# A minibinder against an alphaproteobacterial PIN domain protein

The target was a PIN domain-containing protein from Alphaproteobacteria.

Target sequence: MASKPSVYPFHPRNVLIQCAFDGLVEARWTDDIHDEWMRNLAANTTGLPIERLEATRDRMKAVLPEAEVADYRPLVADLKLPDSDDRHVLAAAIAGKASVIVTWNLKDFPARDLMPYGVTSQSPDDFLIDLHAAFPGALVSSVKRARHNLRKTMPSVEAFVDALQQGGLKKFSDVLHRNIAGLK

Starting binder: MVFIFKYQPLPDVKNGKPTEEDVEFYAKYLKRHIKRLLRKLISEKDREKREEIIEEFFEENEDVLLKFLKSDPEFRKRVLPRLYEEIVNS

In silico complex, binder last:
């Protein structure tokens, strides 16, 4: 039954954060990036306490202080993107020497605008598929750890994978269904 | 949702040597997981449970460890001193 509202837009996000915590990827972020995802989750998730979002931000900063990008704001004025409000993301990628922007909103980051800086964009689903191809066991272990960190809800493996699928990870959830034992 | 990643998988061994960024990736990855392992072992007194912790470490990291162990010996010579620095300076 598909009667419940989706309240799991943050589960795919938590998987990517855990991949960074586990060292499978080297994340880069800024206070502007944190403010943006916090606002979006608060607006799109009924009953989500702001303290939980702030705790997540603070943990990201504490666990990965090297992910913080400095001196990106001067780059913004020279960048061109379809939405001028997205330029800070590209500026952070350039200043942080990153290679990929992972987003659902690929239209906002066209290849022609990213290519001069050696940056690509990918959906979260495609990015996780590529990461799985490189490190299949380590990625499954990071997903397992992301599930175990949900102490209060304690979802079953099946419920967790379903939430990832509802959050947009359609291809990756098929991969996880073939690896259910590794997620226990 | 927007994430920014510096993502550098090991290059194909047929086409050249790993970069300094690959060295950094492996050193930091190994440091993080070795420290996680050591913290678990220090807090566990039961021999049988300690053995399970060690087995879990190898199972969780098998693909990364195998890729590292099968890499060019010169790559390993670059990663291990960096890993040592990461561990003793943390």
């Amino acid at each position: 039954m598909a009667s419940k509202p989706s309240v799991y837009p943050f589960h795919p996000r938590n998987v990517l954060i855990q991949c960074a915590f586990d060292g499978l990827v080297e994340a880069r972020w800024t206070d502007d990036i944190h403010d943006e995802w916090m606002r979006n989750l608060a607006a799109n998730t009924t009953g989500l306490p702001i303290e939980r979002l702030e705790a997540t931000r603070d943990r990201m900063k504490a666990v990965l202080p090297e992910a913080e990008v400095a001196d990106y704001r001067p780059l913004v004025a020279d960048l061109k993107l379809p939405d001028s409000d997205d330029r800070h993301v590209l500026a952070a990628a350039i200043a942080g020497k990153a290679s990929v922007i992972v987003t659902w909103n690929l239209k906002d980051f066209p290849a022609r605008d990213l290519m001069p800086y050696g940056v690509t964009s990918q959906s979260p689903d495609d990015f996780l598929i590529d990461l799985h191809a490189a490190f299949p066991g380590a990625l499954v272990s990071s997903v397992k750890r992301a599930r175990h960190n949900l102490r209060k809800t304690m979802p079953s493996v099946e419920a967790f994978v379903d939430a990832l699928q509802q959050g947009g990870l359609k291809k990756f959830s098929d991969v996880l269904h073939r690896n259910i034992a590794g997620l226990k | 949702m927007v994430f920014i990643f510096k993502y550098q998988p090991l290059p194909d061994v047929k086409n050249g040597k790993p970069t300094e960024e690959d060295v950094e990736f492996y050193a930091k990855y190994l440091k993080r997981h070795i420290k996680r392992l050591l913290r678990k072992l220090i807090s566990e007194k039961d021999r049988e449970k300690r053995e399970e912790i060690i087995e879990e470490f190898f199972e969780e990291n098998e693909d990364v460890l195998l890729k590292f162990l099968k890499s060019d010996p010169e790559f390993r010579k670059r990663v291990l001193p960096r890993l040592y620095e990461e561990i003793v300076n943390s």

All structures and binding effects here were predicted rather than measured, and they may be mistaken.

## The first helix and the N-terminal strand

The mutant F25→Y ranked far worse than the starting binder, which remained the reference. In the binder's first helix, F25 had rested against target L24 and F135, whereas tyrosine only grazed F135. The neighboring binder Y29 also shifted from target G23 and L24 to F135. Presumably this hydrophobic patch had no comfortable place for a hydroxyl.

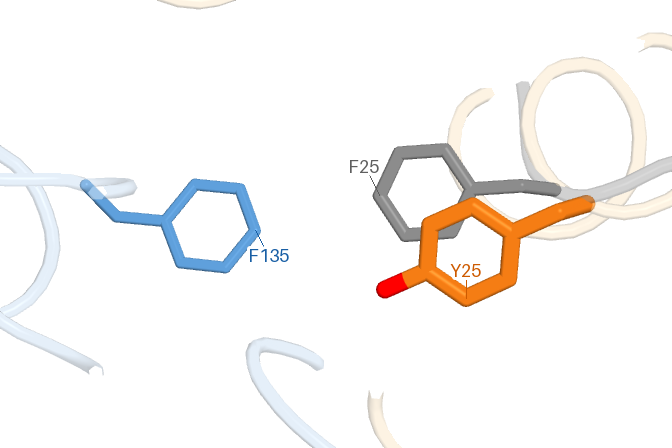
F25→Y near target F135, with the old binder overlaid on the new pose, the old side chain gray, the new one orange and target residues blue. Each close-up shows one of several predicted models, with close polar atoms joined by dashes; the text goes by what most predictions agree on, which may be fewer bonds.

Made together, F3→I, I4→P, Y7→K and R32→I ranked better and became the reference. On the binder's strand, I3 traded target R13, L16 and I17 for W29 while keeping its backbone pairing with V102. P4 retained the backbone bond to target R28 and contacts with I33, V89 and A93. K7 gave up target L131, and helical I32 left F21 but stayed on D22. Binder V2 also gained target T103 and F109. No single change could be credited.

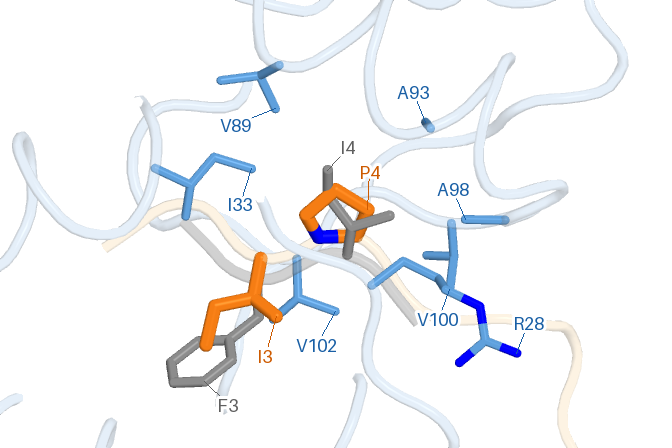
I4→P and F3→I with target R28, I33, V89, A93 and V102.

The calculation strongly disfavored the combination of I3→A, I32→F, H33→T and R36→K. No reliable complex emerged, so there were no new contacts to inspect. The changes shrank a hydrophobic strand residue and altered three helix residues facing target D22, and either could have mattered.

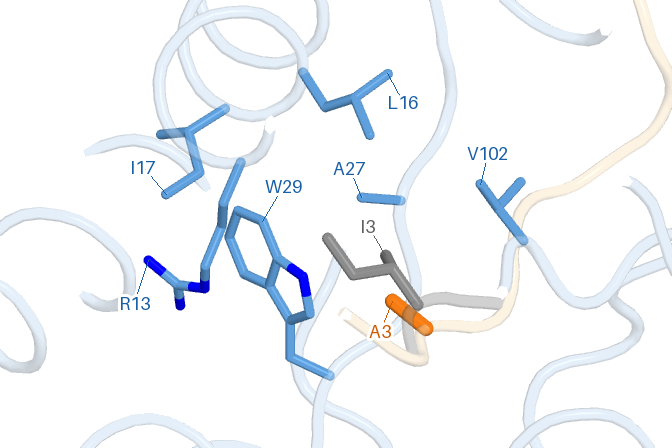
I3→A with target R13, L16, I17, W29 and V102.

## Around the strand and target D22

Q8→V ranked about level with the reference and was not kept. In the loop after the binder's strand, glutamine had touched target L131, and valine reached F127 as well. The extra hydrophobic contact brought no evident benefit.

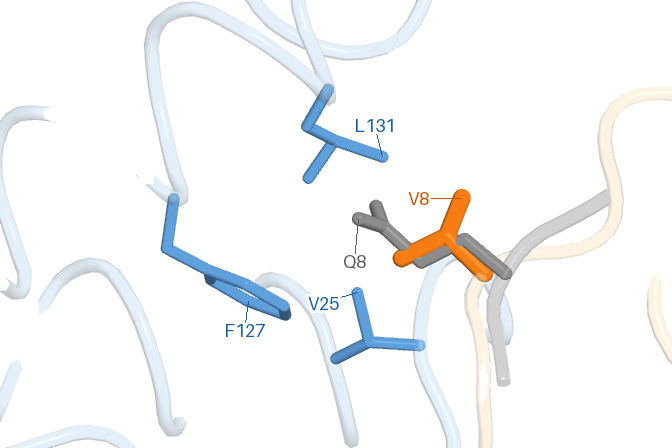
Q8→V beside target V25, F127 and L131.

H33→Q likewise left the ranking essentially unchanged. Glutamine reproduced the histidine's hydrogen bond from the first helix to the backbone of target D22, suggesting that either neutral donor could serve. Nearby, binder Y29 gained contact with target D22, while binder R36 lost its bond to the backbone of target F21.

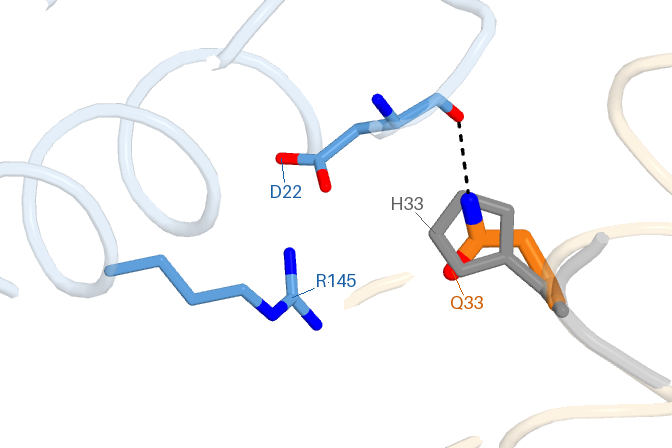
H33→Q near target D22 and R145.

A mutant carrying F5→D, K6→F, K7→F and Q8→S ranked worse. Binder F5 had lain among target V25, E26, A27, V102 and F127, but aspartate kept only a backbone bond to V100. F6 moved toward target S99 and F127, losing the backbone pairing with E26, while F7 touched E26 and S8 found no lasting partner. Putting a charge in a hydrophobic site was a plausible cause, though it was not isolated.

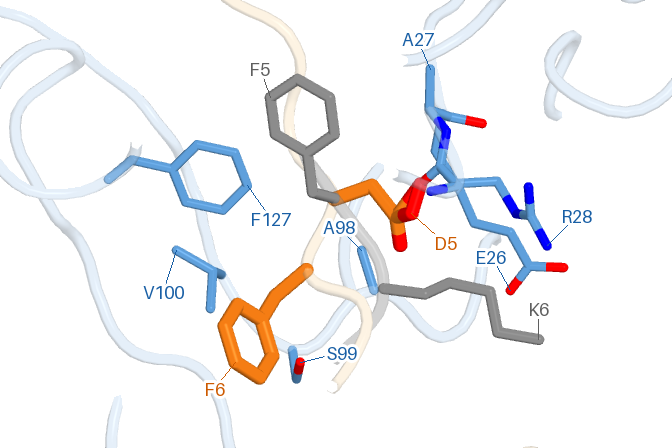
F5→D and K6→F with target E26, A27, S99, V100 and F127.

H33→K was disfavored. Unlike glutamine, lysine lost the hydrogen bond to the backbone of target D22. It also brought positive charge close to target R145, as did binder K40 in this model. The missing bond and the repulsion probably both contributed.

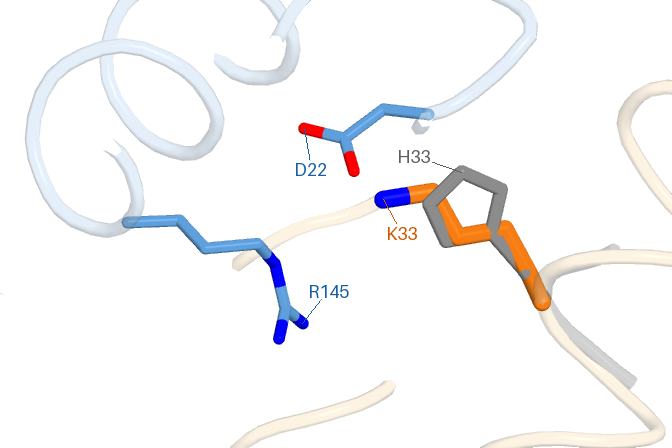
H33→K alongside target D22 and R145.

Combining P4→S, K7→F, Q8→D and I32→R gave a mutant that ranked much worse. Serine held on to target R28 but lost the proline's contacts with I33, V89 and A93, and D8 let go of target L131. F7 picked up that leucine, and R32 regained target F21 and formed a salt bridge with E66. These gains apparently could not offset weaker packing along the strand, where binder M1 and V2 also lost contacts.

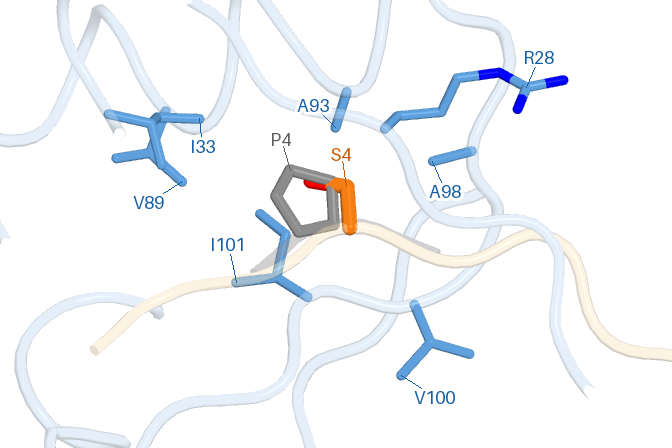
P4→S with target R28, I33, V89 and A93.

Q8→R was neither favored nor disfavored. Arginine turned from target L131 to make a salt bridge with E26. With glutamine, valine and arginine ranking alike, this loop position seemed to contribute little.

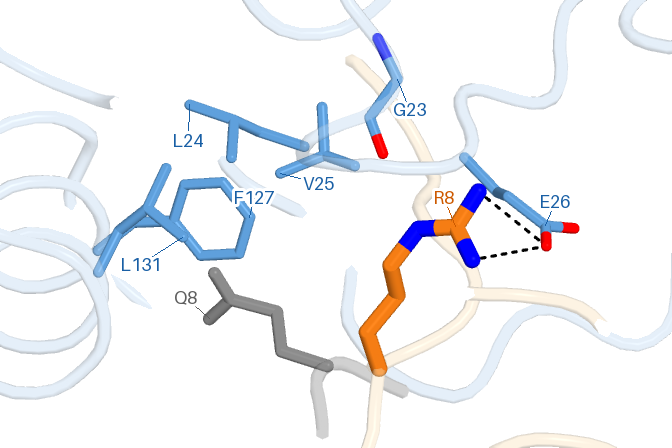
Q8→R with target E26, F127 and L131.

## Hydrophobic contacts of the helix, strand and loop

F25→I ranked below the reference. Isoleucine lost target L24 and F135 and merely brushed E26, although binder P9 gained target L131. Together with the tyrosine result, this suggested that the site needed both the reach of an aromatic ring and a nonpolar tip.

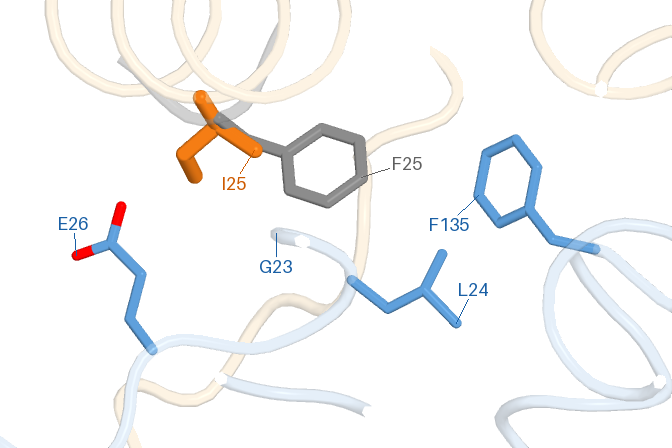
F25→I among target G23, L24, E26 and F135.

With P4→L, the ranking hardly moved, and proline stayed. Leucine preserved the backbone bond to target R28 and contacts with I33 and A93, exchanging V89 for A92 and I101. Binder I3 swung from target W29 to R13 and L16, while binder V2 lost target T103 and F109. One hydrophobic fit seemed to have replaced another of similar value.

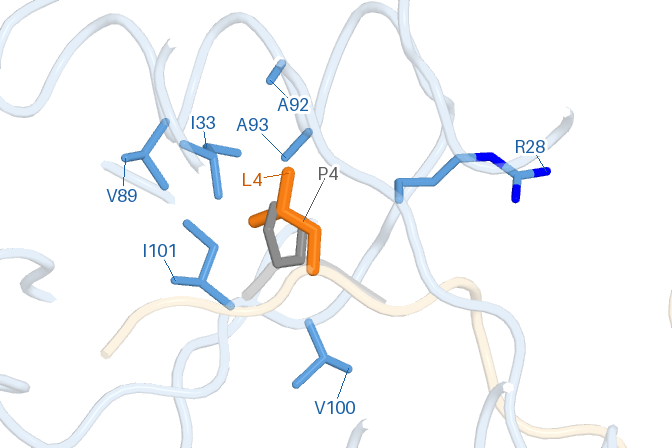
P4→L with target R28, I33, V89, A92, A93 and I101.

P9→I made no appreciable difference either. Neither residue at this binder loop position touched the target consistently, so the larger side chain had little to act on.

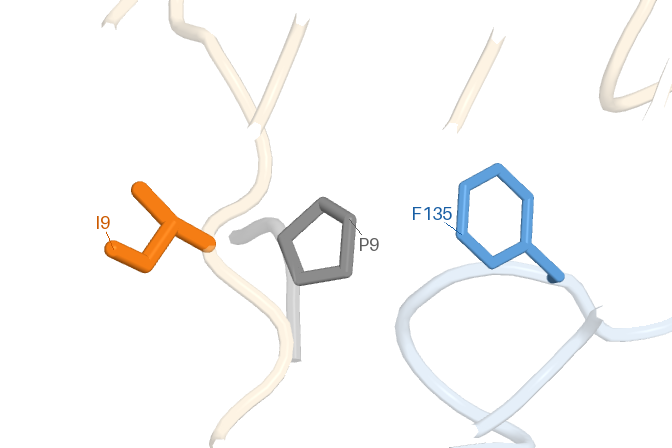
P9→I in the vicinity of target F135.

## The two helices

The calculation disfavored D63→E. From the binder's second helix, aspartate had fitted against target F135, P136 and G137 and hydrogen-bonded to the backbone of G137 and A138. Glutamate kept only the P136 contact and the G137 bond. The shorter acid was probably better placed to cap the start of this target helix, and a new salt bridge between binder K28 and target E66 did not compensate.

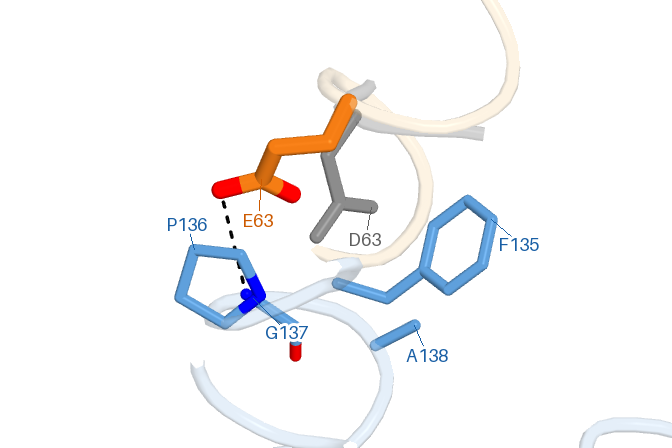
D63→E against target F135, P136, G137 and A138.

K28→Y ranked on a par with the reference and was not carried forward. The lysine, in the first helix, had scarcely reached target E26 and E66. Tyrosine lay against G23 and E66 and hydrogen-bonded to the latter, so the contacts alone did not explain the lack of improvement.

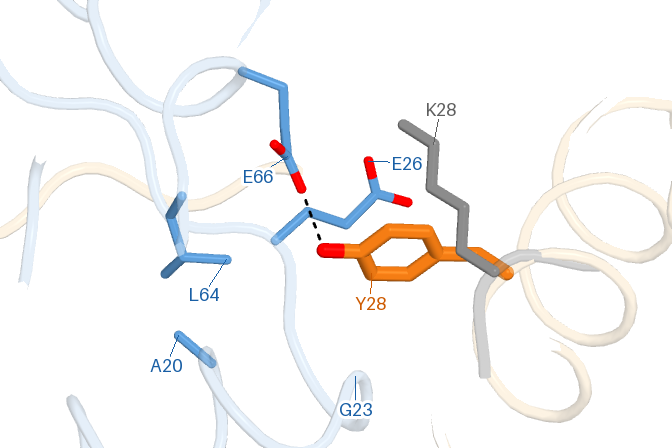
K28→Y with target G23, E26 and E66.

The set F25→L, E60→L, V64→I and K67→R was heavily disfavored. Binder F25, V64 and K67 had all bordered target F135, and none of their replacements held it firmly. L60 touched target D22 and R145 but could not make the glutamate's salt bridge to R145. Losing F25 had already hurt on its own, so the share of the second-helix changes remained uncertain.

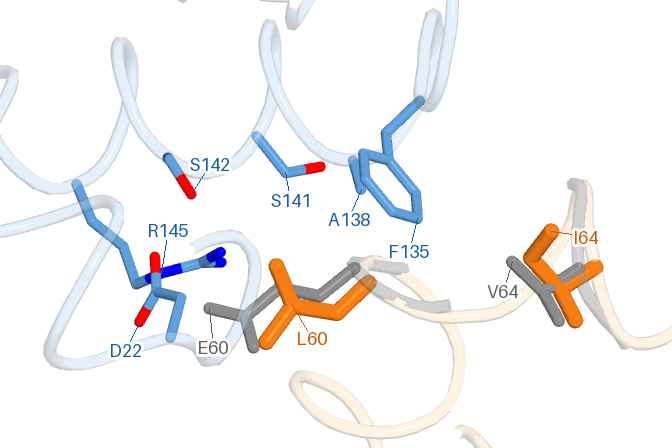
E60→L and V64→I near target D22, F135, S141 and R145, with the old binder overlaid on the new pose.

## The strand and its supporting contacts

F5→A, K6→Y, F25→E and I32→L together ranked far worse, and the model gave no dependable binding arrangement. Two binder phenylalanines were gone, one from the site by target V102 and F127 and the other from L24 and F135. Their loss was a likely explanation, but the four effects could not be separated.

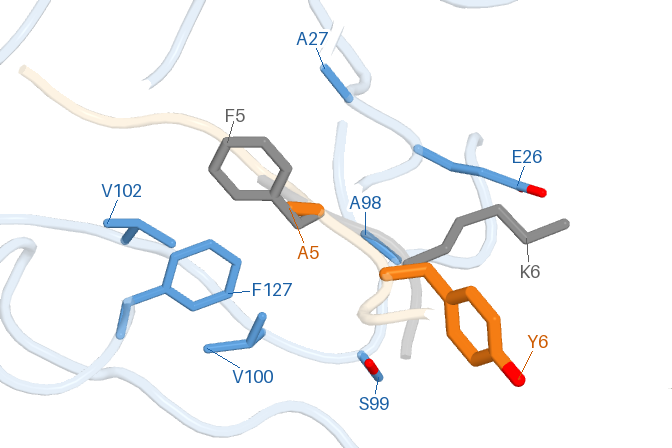
F5→A and K6→Y with target E26, A27, V100, V102 and F127.

V2→P was favored and became the reference. Just ahead of the strand, proline kept the valine's contacts with target V89 and F109 but dropped T103. Binder M1 gained target V102 while losing its backbone bond to T103, and binder I3 left target W29. These exchanges did not obviously account for the gain, although proline may have stiffened the N-terminus in a suitable shape.

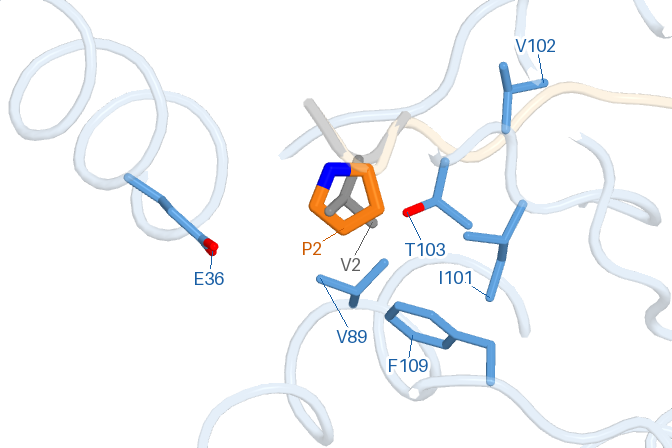
V2→P with target V89, V102, T103 and F109.

Against that reference, P4→L, K6→E, K28→Y and E60→V ranked much worse. The strand appeared to slip: L4 lost its backbone bond to target R28 and made only glancing contacts, E6 paired with target S99 instead of E26, and binder M1 lost target L16, V102 and P124. Y28 again bonded to target E66, while V60 gave up the salt bridge to target R145. Since P4→L and K28→Y had each been neutral in the previous reference, suspicion fell on positions 6 and 60, or on the combination.

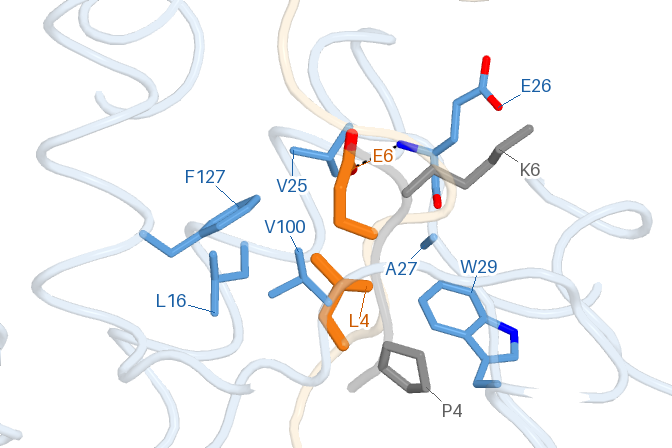
P4→L and K6→E near target E26, A27, V100 and F127, with the old binder overlaid on the new pose.

## The resulting interface

The best design carried V2→P, F3→I, I4→P, Y7→K and R32→I. It ranked better than the starting binder, and its interface was predicted with confidence.

Final binder: MPIPFKKQPLPDVKNGKPTEEDVEFYAKYLKIHIKRLLRKLISEKDREKREEIIEEFFEENEDVLLKFLKSDPEFRKRVLPRLYEEIVNS

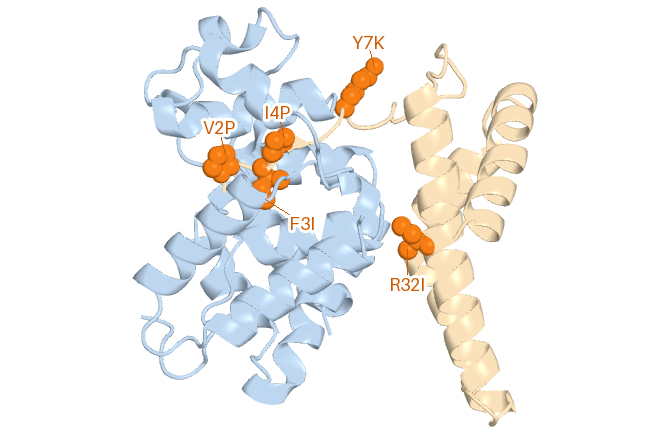
The final complex, with the target pale blue, the binder pale orange and side chains that differ from the start as orange spheres.

The predictions favored a short binder strand held by backbone bonds to target E26 and R28 on one side and S99, V100 and V102 on the other. They preferred proline to valine at binder position 2 and accepted proline or leucine at 4, facing target I33 and A93. Phenylalanine at 5 filled the site by target V102 and F127. Small or polar replacements at 4 and 5 accompanied worse rankings, though always alongside other changes.

On the helices, the clearest preferences were phenylalanine at 25 against target L24 and F135, a neutral hydrogen-bond donor at 33 for the backbone of target D22, and aspartate at 63 for the backbone of target G137 and A138. Salt bridges from binder R36 to target D22 and from binder E60 to target R145 looked worth keeping, although neither was tested alone.

The calculations argued against adding a hydroxyl to binder F25 or replacing its ring, lengthening binder D63, placing lysine at 33 near target R145, or disturbing the strand's pairing. Single changes at binder positions 8, 9 and 28 were tolerated but brought no predicted gain.